# Designing a Minibinder Against the FAD Assembly Factor SdhE

A tryptophan stands out in this site on SdhE, a small bacterial protein that helps attach FAD to succinate dehydrogenase. Its broad, nonpolar ring sits among other greasy side chains, with charged residues close by. A binder has to satisfy both kinds of surface. Every structure and every outcome below was computed, not measured in a laboratory, so whether any of these designs really binds is unknown.

Target, FAD assembly factor SdhE from Gammaproteobacteria: MSADADAELRRLRWRCRRGMRELDQLLLRYLDRCWAAADDAERSVFLRLLDSEDDRLWRWFMGREAPQDAQLAGLVARVLDLPP

Starting design, a 76-residue minibinder: MSEKERLRELIEYYEYLIRKLEPGSARARRARRILRFFRLVLENAEEKSEEELREHADALEELVRALERALEEEAQ

Structure prediction before any mutation:
């Protein structure tokens, strides 16, 4: 992995750290397992997910609210489908 | 009973209810994702206060009651 790719991942890891234990774990799990293989469209959706407010992320992941955007909803489902 | 134990019992009961759903249905898939989230909360329970655990257990209990209602409606 190149130094530029390492720096990108470190910045993304920082953006994944929301201060809510379970959110951090789920977002970092996706980053560690899926980001390298994801195409540009999926990467764009993940960046939009990271731009979302923490309160919304929390409600989406605990199932109290579904994202209105189908691409975000699909990504939340994929993250939750990743094995522990 | 501690809130950690309550959360564990709710998780076990929620899984029991999920098994009554049509396998592979959208509702079953969604419910299993919710279950995965709360299992992660339980894994982290030692880092949480009783009040925080109570909030999670309360949230899951609401979902349990919603699933019970859905199952009752399917039975009618």

The tryptophan is the target's Trp58. Around it lay the target's Leu26, Phe61, Met62 and Leu80, while Arg21, Glu22, Arg64 and Asp81 supplied charge. The binder met this surface mostly with its second helix. Binder Phe37 sat in the greasy patch, Leu40 and Val41 lay beside it, and Arg33 paired with target Asp81. Binder Asn44 hydrogen-bonded to target Glu22 and Gln25, and Lys48, in the loop that follows, formed a salt bridge with Glu22. The third helix added Glu62, paired with target Arg64.

## 1. Glu47→Tyr + His56→Val

In the starting design, binder Glu47 on helix 2 formed a salt bridge with target Arg21, and His56 on helix 3 packed against target Trp58. Both were replaced together.

Predicted binding was greatly improved, and this variant became the best design so far. Tyr47 now lay against Arg21, while Val56 made only slight contact with Trp58. Elsewhere, binder Phe37 gained contact with target Leu80 and Val41 with Trp58, though Arg30 lost a hydrogen bond to the backbone of Gly63. The added nonpolar contact may have helped, but the two changes cannot be separated.

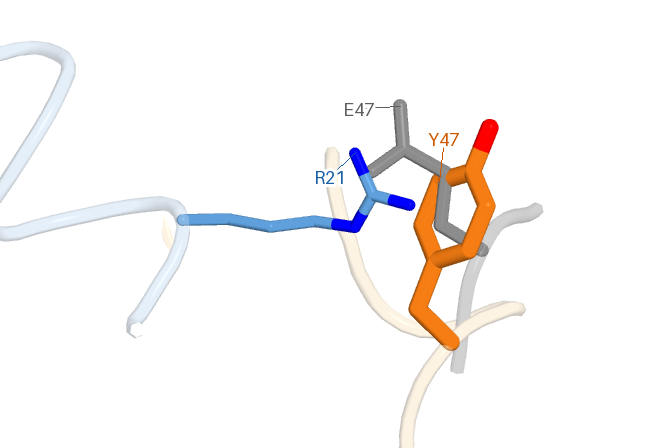
Glu47→Tyr beside target Arg21, with the old side chain in gray, the new one in orange and the target's residue in blue. These views use one predicted model apiece and draw its polar contacts as dashes; the description keeps to bonds found in a majority of the models.

## 2. Arg30→Tyr + Val56→Trp

Binder Arg30, on helix 2, grazed target Gly63, and Val56 lightly touched Trp58. This variant gave both positions aromatic side chains.

The modelled interface deteriorated sharply, so the best design so far was kept. Yet both new residues made contacts: Tyr30 hydrogen-bonded to the backbone of Gly63, and Trp56 packed against Trp58 and Met62. In exchange, Phe37 lost Leu80 and Val41 lost Trp58. One possible reason is that the bulky Trp56 disturbed its neighbors.

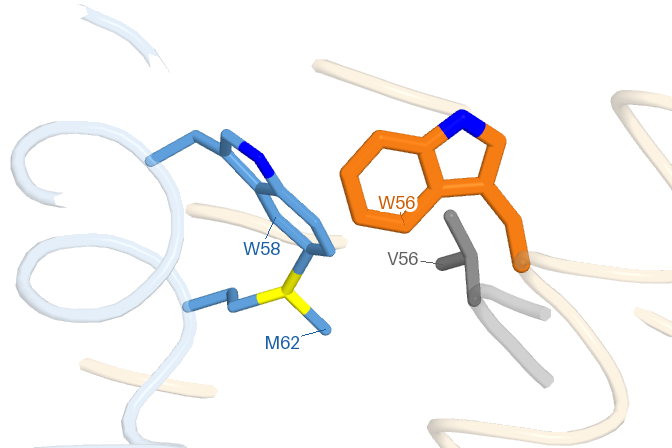
Val56→Trp near target Trp58 and Met62.

## 3. Asn44→Lys + Tyr47→Trp

Binder Asn44 packed against target Arg21 and Glu22 and hydrogen-bonded to Glu22 and Gln25. Tyr47, one helical turn on, lay against Arg21. Both changed here.

The modelled interaction became much weaker, and the variant was set aside. The prediction settled on no reliable placement for the binder, so there were no new contacts to read. Lys44 would have brought a positive charge close to the positive Arg21, a plausible source of trouble, but this pair alone could not show which change mattered.

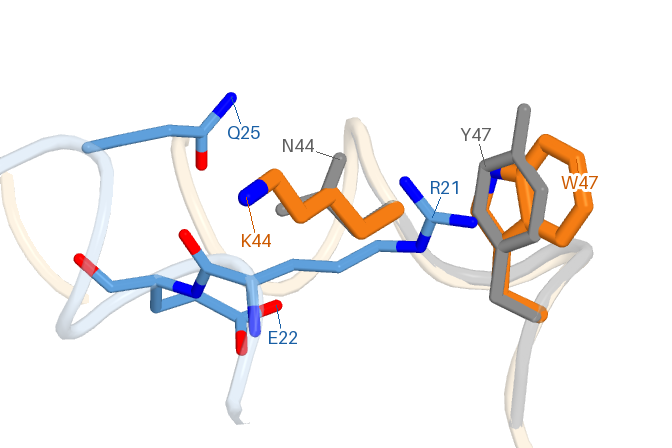
Asn44→Lys and Tyr47→Trp, laid onto the earlier design's pose, near target Arg21, Glu22 and Gln25.

## 4. Leu63→His

Binder Leu63, on helix 3, made only light contact with target Met62 and Gly63. It was the sole change.

Predicted binding was improved, and the variant became the best design so far. His63 hydrogen-bonded to the backbone of target Met62 and packed against Gly63. Two contacts disappeared: Ile34 with Gly63, and Val41 with Trp58. The likely gain was polarity, since histidine can hydrogen-bond through its side chain and leucine cannot.

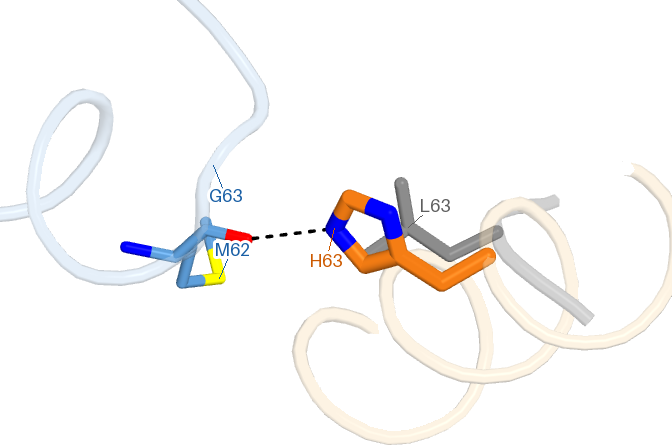
Leu63→His beside target Met62 and Gly63.

## 5. Arg33→Ile + Phe37→Glu

Binder Arg33 packed against target Ala77 and Leu80 and formed a salt bridge with Asp81. Phe37 reached Glu22, Leu26, Trp58, Phe61, Met62 and Leu80. This variant removed a charge at the first position and added one at the second.

Predicted binding was severely reduced, leaving the best design so far in place. No dependable pose emerged. A negative charge suits a greasy patch poorly, and isoleucine cannot pair with Asp81; either change, or both, could have been responsible.

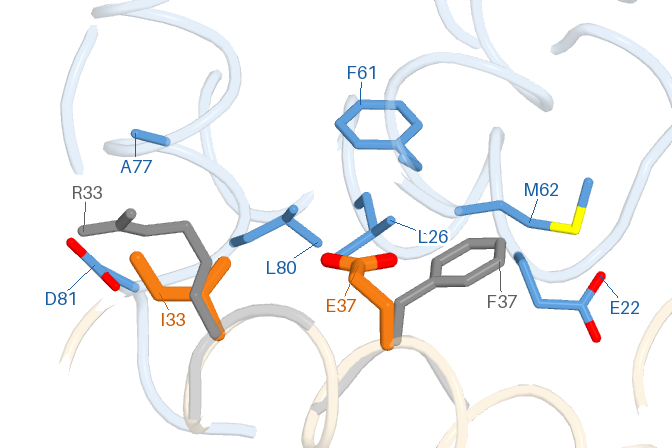
Arg33→Ile and Phe37→Glu, laid onto the earlier design's pose, among target residues including Leu26, Phe61, Met62 and Asp81.

## 6. Lys48→Tyr

Binder Lys48, in the loop after helix 2, formed a salt bridge with target Glu22. Here it alone was changed.

The modelled interface became much worse, and Lys48 was retained. Tyr48 still hydrogen-bonded to Glu22 and also packed against it and Trp58, while Val41 regained Trp58. However, Asn44 lost its hydrogen bond to Gln25, and Ala59 its contact with Met62. The missing positive charge opposite Glu22 probably contributed.

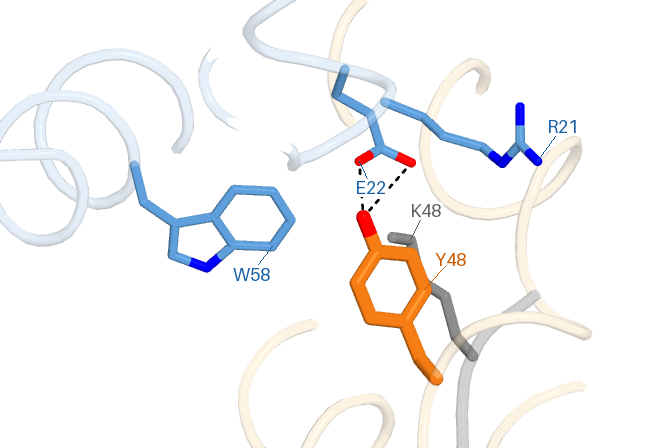
Lys48→Tyr near target Arg21, Glu22 and Trp58.

## 7. Arg36→Tyr + Phe37→Trp

Binder Arg36 brushed target Leu80 and Asp81, while its neighbor Phe37 filled the greasy patch around Trp58. Both became larger aromatic residues or, at position 36, an aromatic in place of a charge.

Predicted binding fell steeply, and the variant was not carried forward. Contacts nonetheless multiplied: Tyr36 packed against Leu26, Arg29 and Leu80 and hydrogen-bonded to Arg29, while Trp37 kept all of Phe37's partners and added Leu23. The contacts do not explain the loss, though the extra bulk may have fitted poorly.

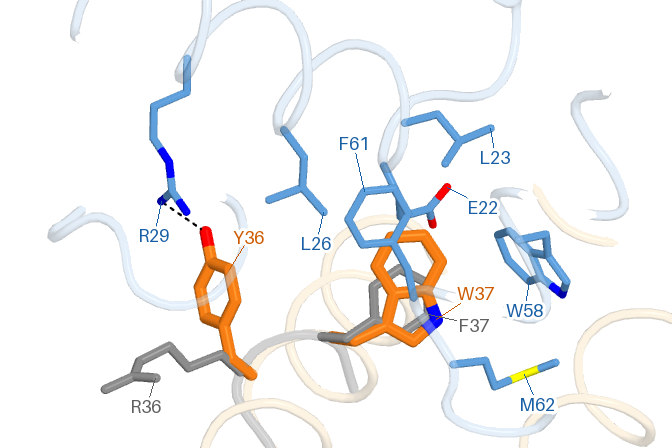
Arg36→Tyr and Phe37→Trp among target residues including Leu26, Arg29, Trp58 and Met62.

## 8. Arg36→Leu

Position 36 was now changed by itself, starting again from the arginine that lightly touched target Leu80 and Asp81.

The modelled interaction got weaker, and Arg36 stayed. Leu36 kept a slight contact with Leu80 but none with Asp81. So small a difference in contacts does not clearly account for the result.

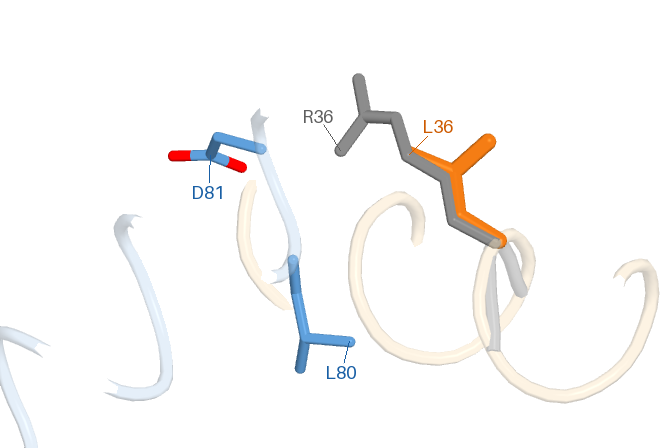
Arg36→Leu near target Leu80 and Asp81.

## 9. Phe38→Tyr + Leu40→Glu

Binder Phe38 packed against target Met62, and Leu40 against Glu22 and Leu26. The variant made both positions more polar.

Predicted binding was heavily reduced, so neither change was kept. Tyr38 still packed against Met62 and added a hydrogen bond to its backbone. Glu40 formed a salt bridge with Arg29 but gave up Leu40's packing, and Ala59 lost Met62. Placing a negative charge near Glu22, in place of a nonpolar side chain, was probably unfavorable.

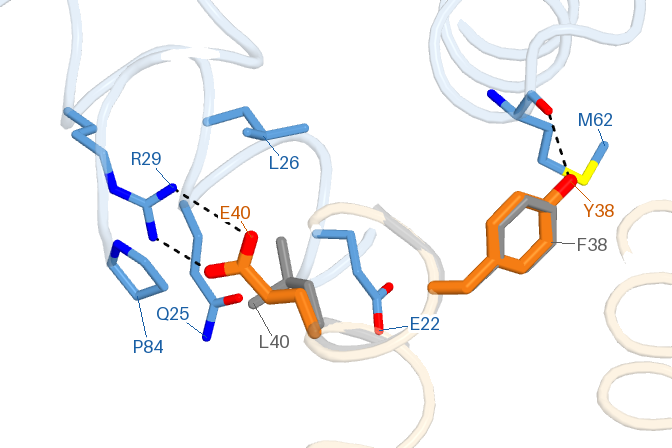
Phe38→Tyr and Leu40→Glu among target residues including Glu22, Leu26, Arg29 and Met62.

## 10. Phe37→Met + Tyr47→Val

Binder Phe37 again occupied the patch formed by Leu26, Trp58, Phe61, Met62 and Leu80, and Tyr47 lay against Arg21. Both were exchanged for nonaromatic, nonpolar residues.

Predicted binding was essentially unchanged, and the best design so far remained as it was. Met37 kept every one of Phe37's partners, whereas Val47 only skimmed Arg21. Val56 gained Met62 as Ala59 lost it. Methionine is also sizeable and nonpolar, which may be why it could stand in for phenylalanine.

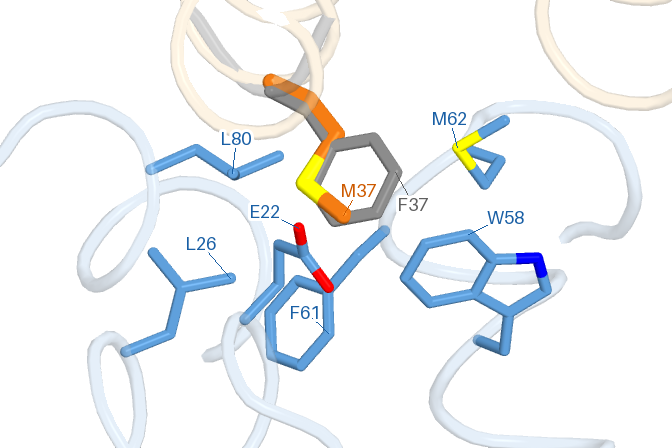
Phe37→Met among target Glu22, Leu26, Trp58, Phe61, Met62 and Leu80.

## 11. Leu40→Tyr + Glu55→Met

Binder Leu40 packed against target Glu22 and Leu26. Glu55, on helix 3, lightly touched Trp58, Met62 and Arg64. Both were replaced.

The modelled interface deteriorated markedly, and the variant was dropped. Tyr40 held Leu40's contacts and added a hydrogen bond to Arg29, but Met55 had no lasting contact with the target. Asn44 also lost its hydrogen bond to Glu22, and Ala59 its packing on Met62. The larger, more polar Tyr40 may have upset this region, though Met55 could share the blame.

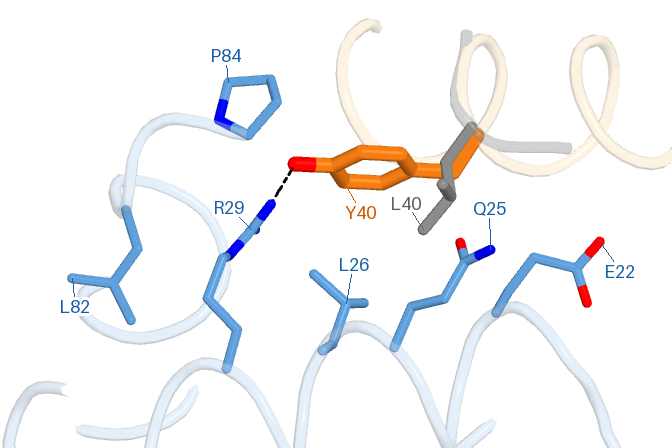
Leu40→Tyr among target residues including Glu22, Gln25, Leu26 and Arg29.

## 12. Arg33→Val + Asp58→Gln

Binder Arg33 packed against target Ala77 and Leu80 and paired with Asp81. Asp58, on helix 3, grazed Arg64. This variant removed both charges.

Predicted binding was reduced, and the original pair was kept. Val33 packed against Leu80 and Asp81, while Gln58 touched Arg64 as lightly as before. Valine cannot form a salt bridge with Asp81, which is a likely part of the loss.

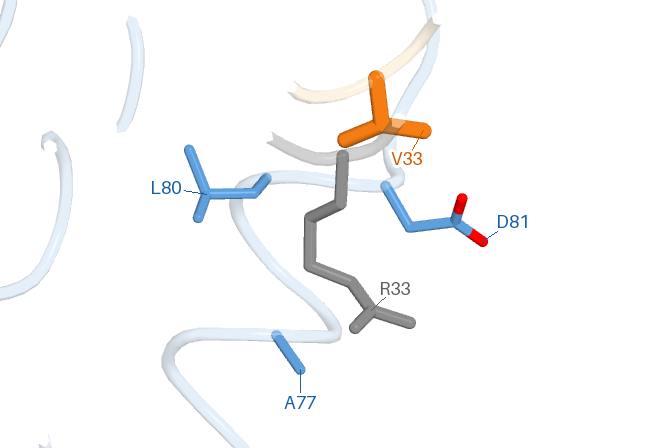
Arg33→Val near target Ala77, Leu80 and Asp81.

## 13. Ala59→Thr

Binder Ala59, on helix 3, packed against target Met62 and Arg64. It changed alone.

The modelled interaction was about as strong as before, and Ala59 was retained. Thr59 preserved both contacts and gained a hydrogen bond to Arg64. That extra bond brought no visible benefit, and the contacts do not say why.

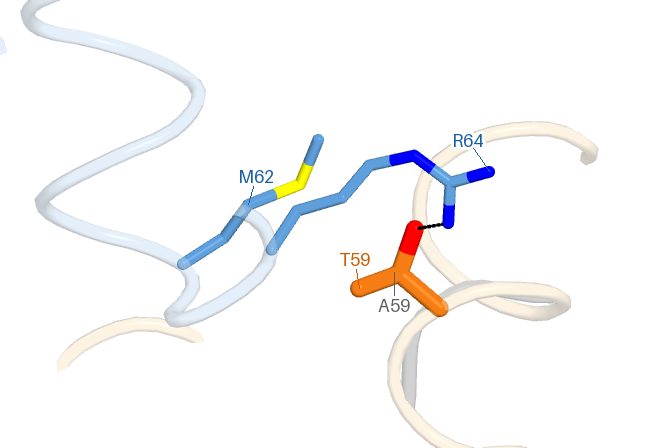
Ala59→Thr beside target Met62 and Arg64.

## 14. Val41→Asn + Asn44→Gln

Binder Val41 packed against target Glu22, and Asn44 combined packing on Arg21 and Glu22 with hydrogen bonds to Glu22 and Gln25. The two changed together.

Predicted binding dropped drastically, and the best design so far stood. The model gave no trustworthy arrangement of the complex. Asn41 replaced a nonpolar side chain with a polar one, and Gln44 was longer than the asparagine it replaced; either could have disturbed the fit.

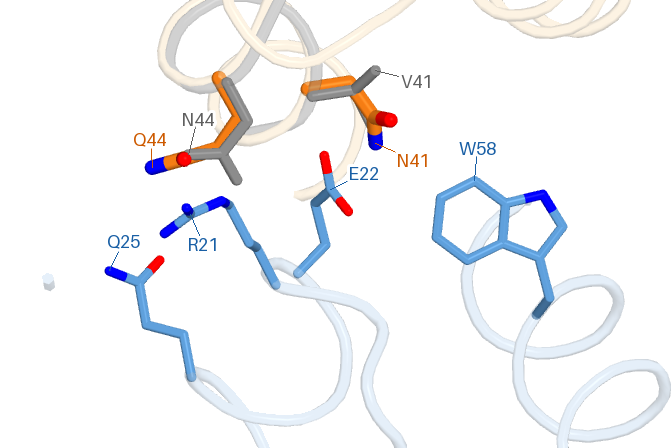
Val41→Asn and Asn44→Gln near target Arg21, Glu22, Gln25 and Trp58.

## 15. Arg36→Ala + Phe38→His

Binder Arg36 still made only slight contact with target Leu80 and Asp81, and Phe38 packed against Met62. Both gave way to smaller side chains.

The modelled interface improved, and this variant became the best design so far. Ala36 lightly touched Leu80, His38 still packed against Met62, and Val41 regained Trp58. That recovered contact may have helped, but the result does not show which change was responsible.

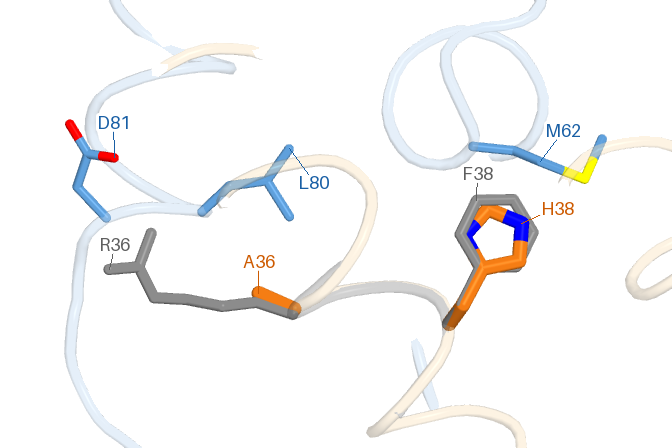
Arg36→Ala and Phe38→His near target Met62, Leu80 and Asp81.

## 16. Tyr47→Trp

Binder Tyr47, packed against target Arg21, was changed by itself.

Predicted binding was practically the same, and Tyr47 was kept. Trp47 also packed against Arg21, so one large aromatic ring seems to have replaced another. This also casts light on the third variant: since Trp47 was tolerated here, Asn44→Lys was the likelier cause of that loss, although the surrounding design had changed in the meantime.

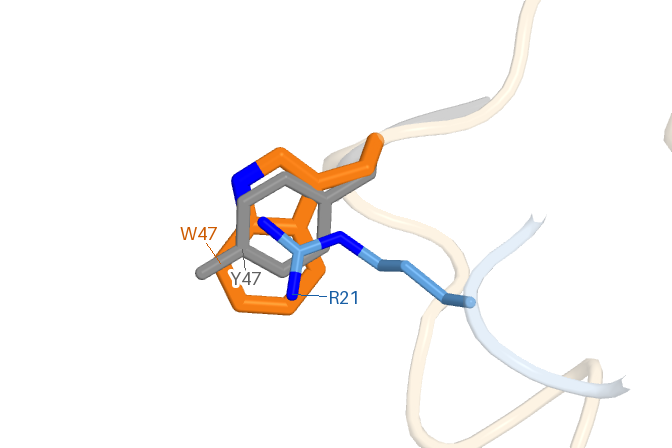
Tyr47→Trp beside target Arg21.

## 17. Phe37→Tyr + Tyr47→Ala

Binder Phe37 packed against target Glu22, Leu26, Trp58, Phe61 and Met62, with Tyr47 on Arg21. Both were changed.

The modelled interaction became far weaker, and the best design so far was left intact. Tyr37 kept Phe37's partners and added Leu80, and Ala47 still packed against Arg21. The losses were elsewhere: Val41 with Trp58, Asn44's hydrogen bond to Glu22, and Ala59 with Met62. A polar hydroxyl in a greasy patch is one plausible cause, but Ala47 was not tested alone.

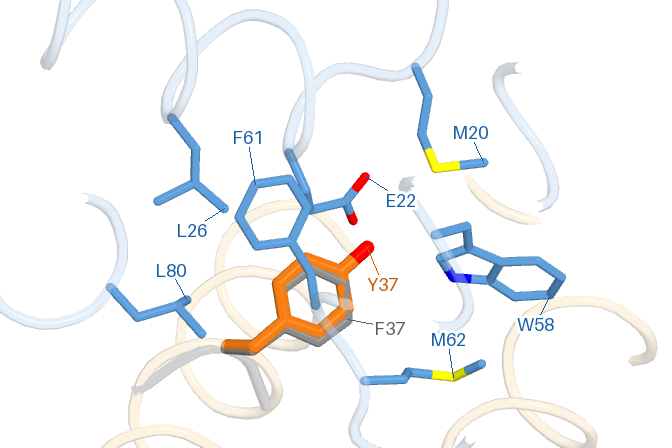
Phe37→Tyr among target residues including Leu26, Trp58, Phe61, Met62 and Leu80.

## The final design

The best design overall was the one reached with Arg36→Ala + Phe38→His. It also carried Glu47→Tyr, His56→Val and Leu63→His, and its predicted binding was far better than that of the starting design.

Final design: MSEKERLRELIEYYEYLIRKLEPGSARARRARRILAFHRLVLENAEYKSEEELREVADALEEHVRALERALEEEAQ

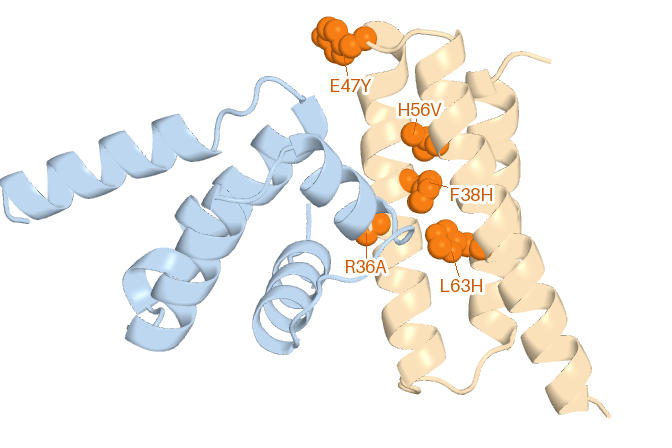
The whole final complex, with the target in pale blue, the binder in pale orange and the side chains that differ from the start as orange spheres.

## What this target wants from a binder

The predictions favored a sizeable, nonpolar side chain at binder position 37, facing target Leu26, Trp58, Phe61 and Met62. Phenylalanine served well and methionine appeared equivalent, while the variants with glutamate, tryptophan or tyrosine there all lost ground, each alongside a second change. Leucine at position 40 and valine at 41 were also best left nonpolar, again with the doubt that comes from paired changes.

Around that patch, charge and polarity had to match. Lys48 opposite target Glu22 had the clearest support, because replacing it alone was costly. Arg33 opposite Asp81 and Asn44 beside Glu22 and Gln25 also appeared worth keeping, though their replacements were tested only in pairs. His63 earned its place in a single change, through its bond to the backbone of Met62. Glu62, paired with Arg64, was never altered, so its importance remains untested.

Other positions were more forgiving. Against Arg21, position 47 accepted tyrosine or tryptophan, and apparently valine. Position 59 accepted alanine or threonine. At position 36, leucine was worse than arginine, while alanine succeeded only in company with His38, so no simple rule emerges.

What the predictions advise against is charge in the greasy patch, loss of the positive charge facing Glu22, and the assumption that more contacts mean a better binder: several variants gained contacts and still fared much worse.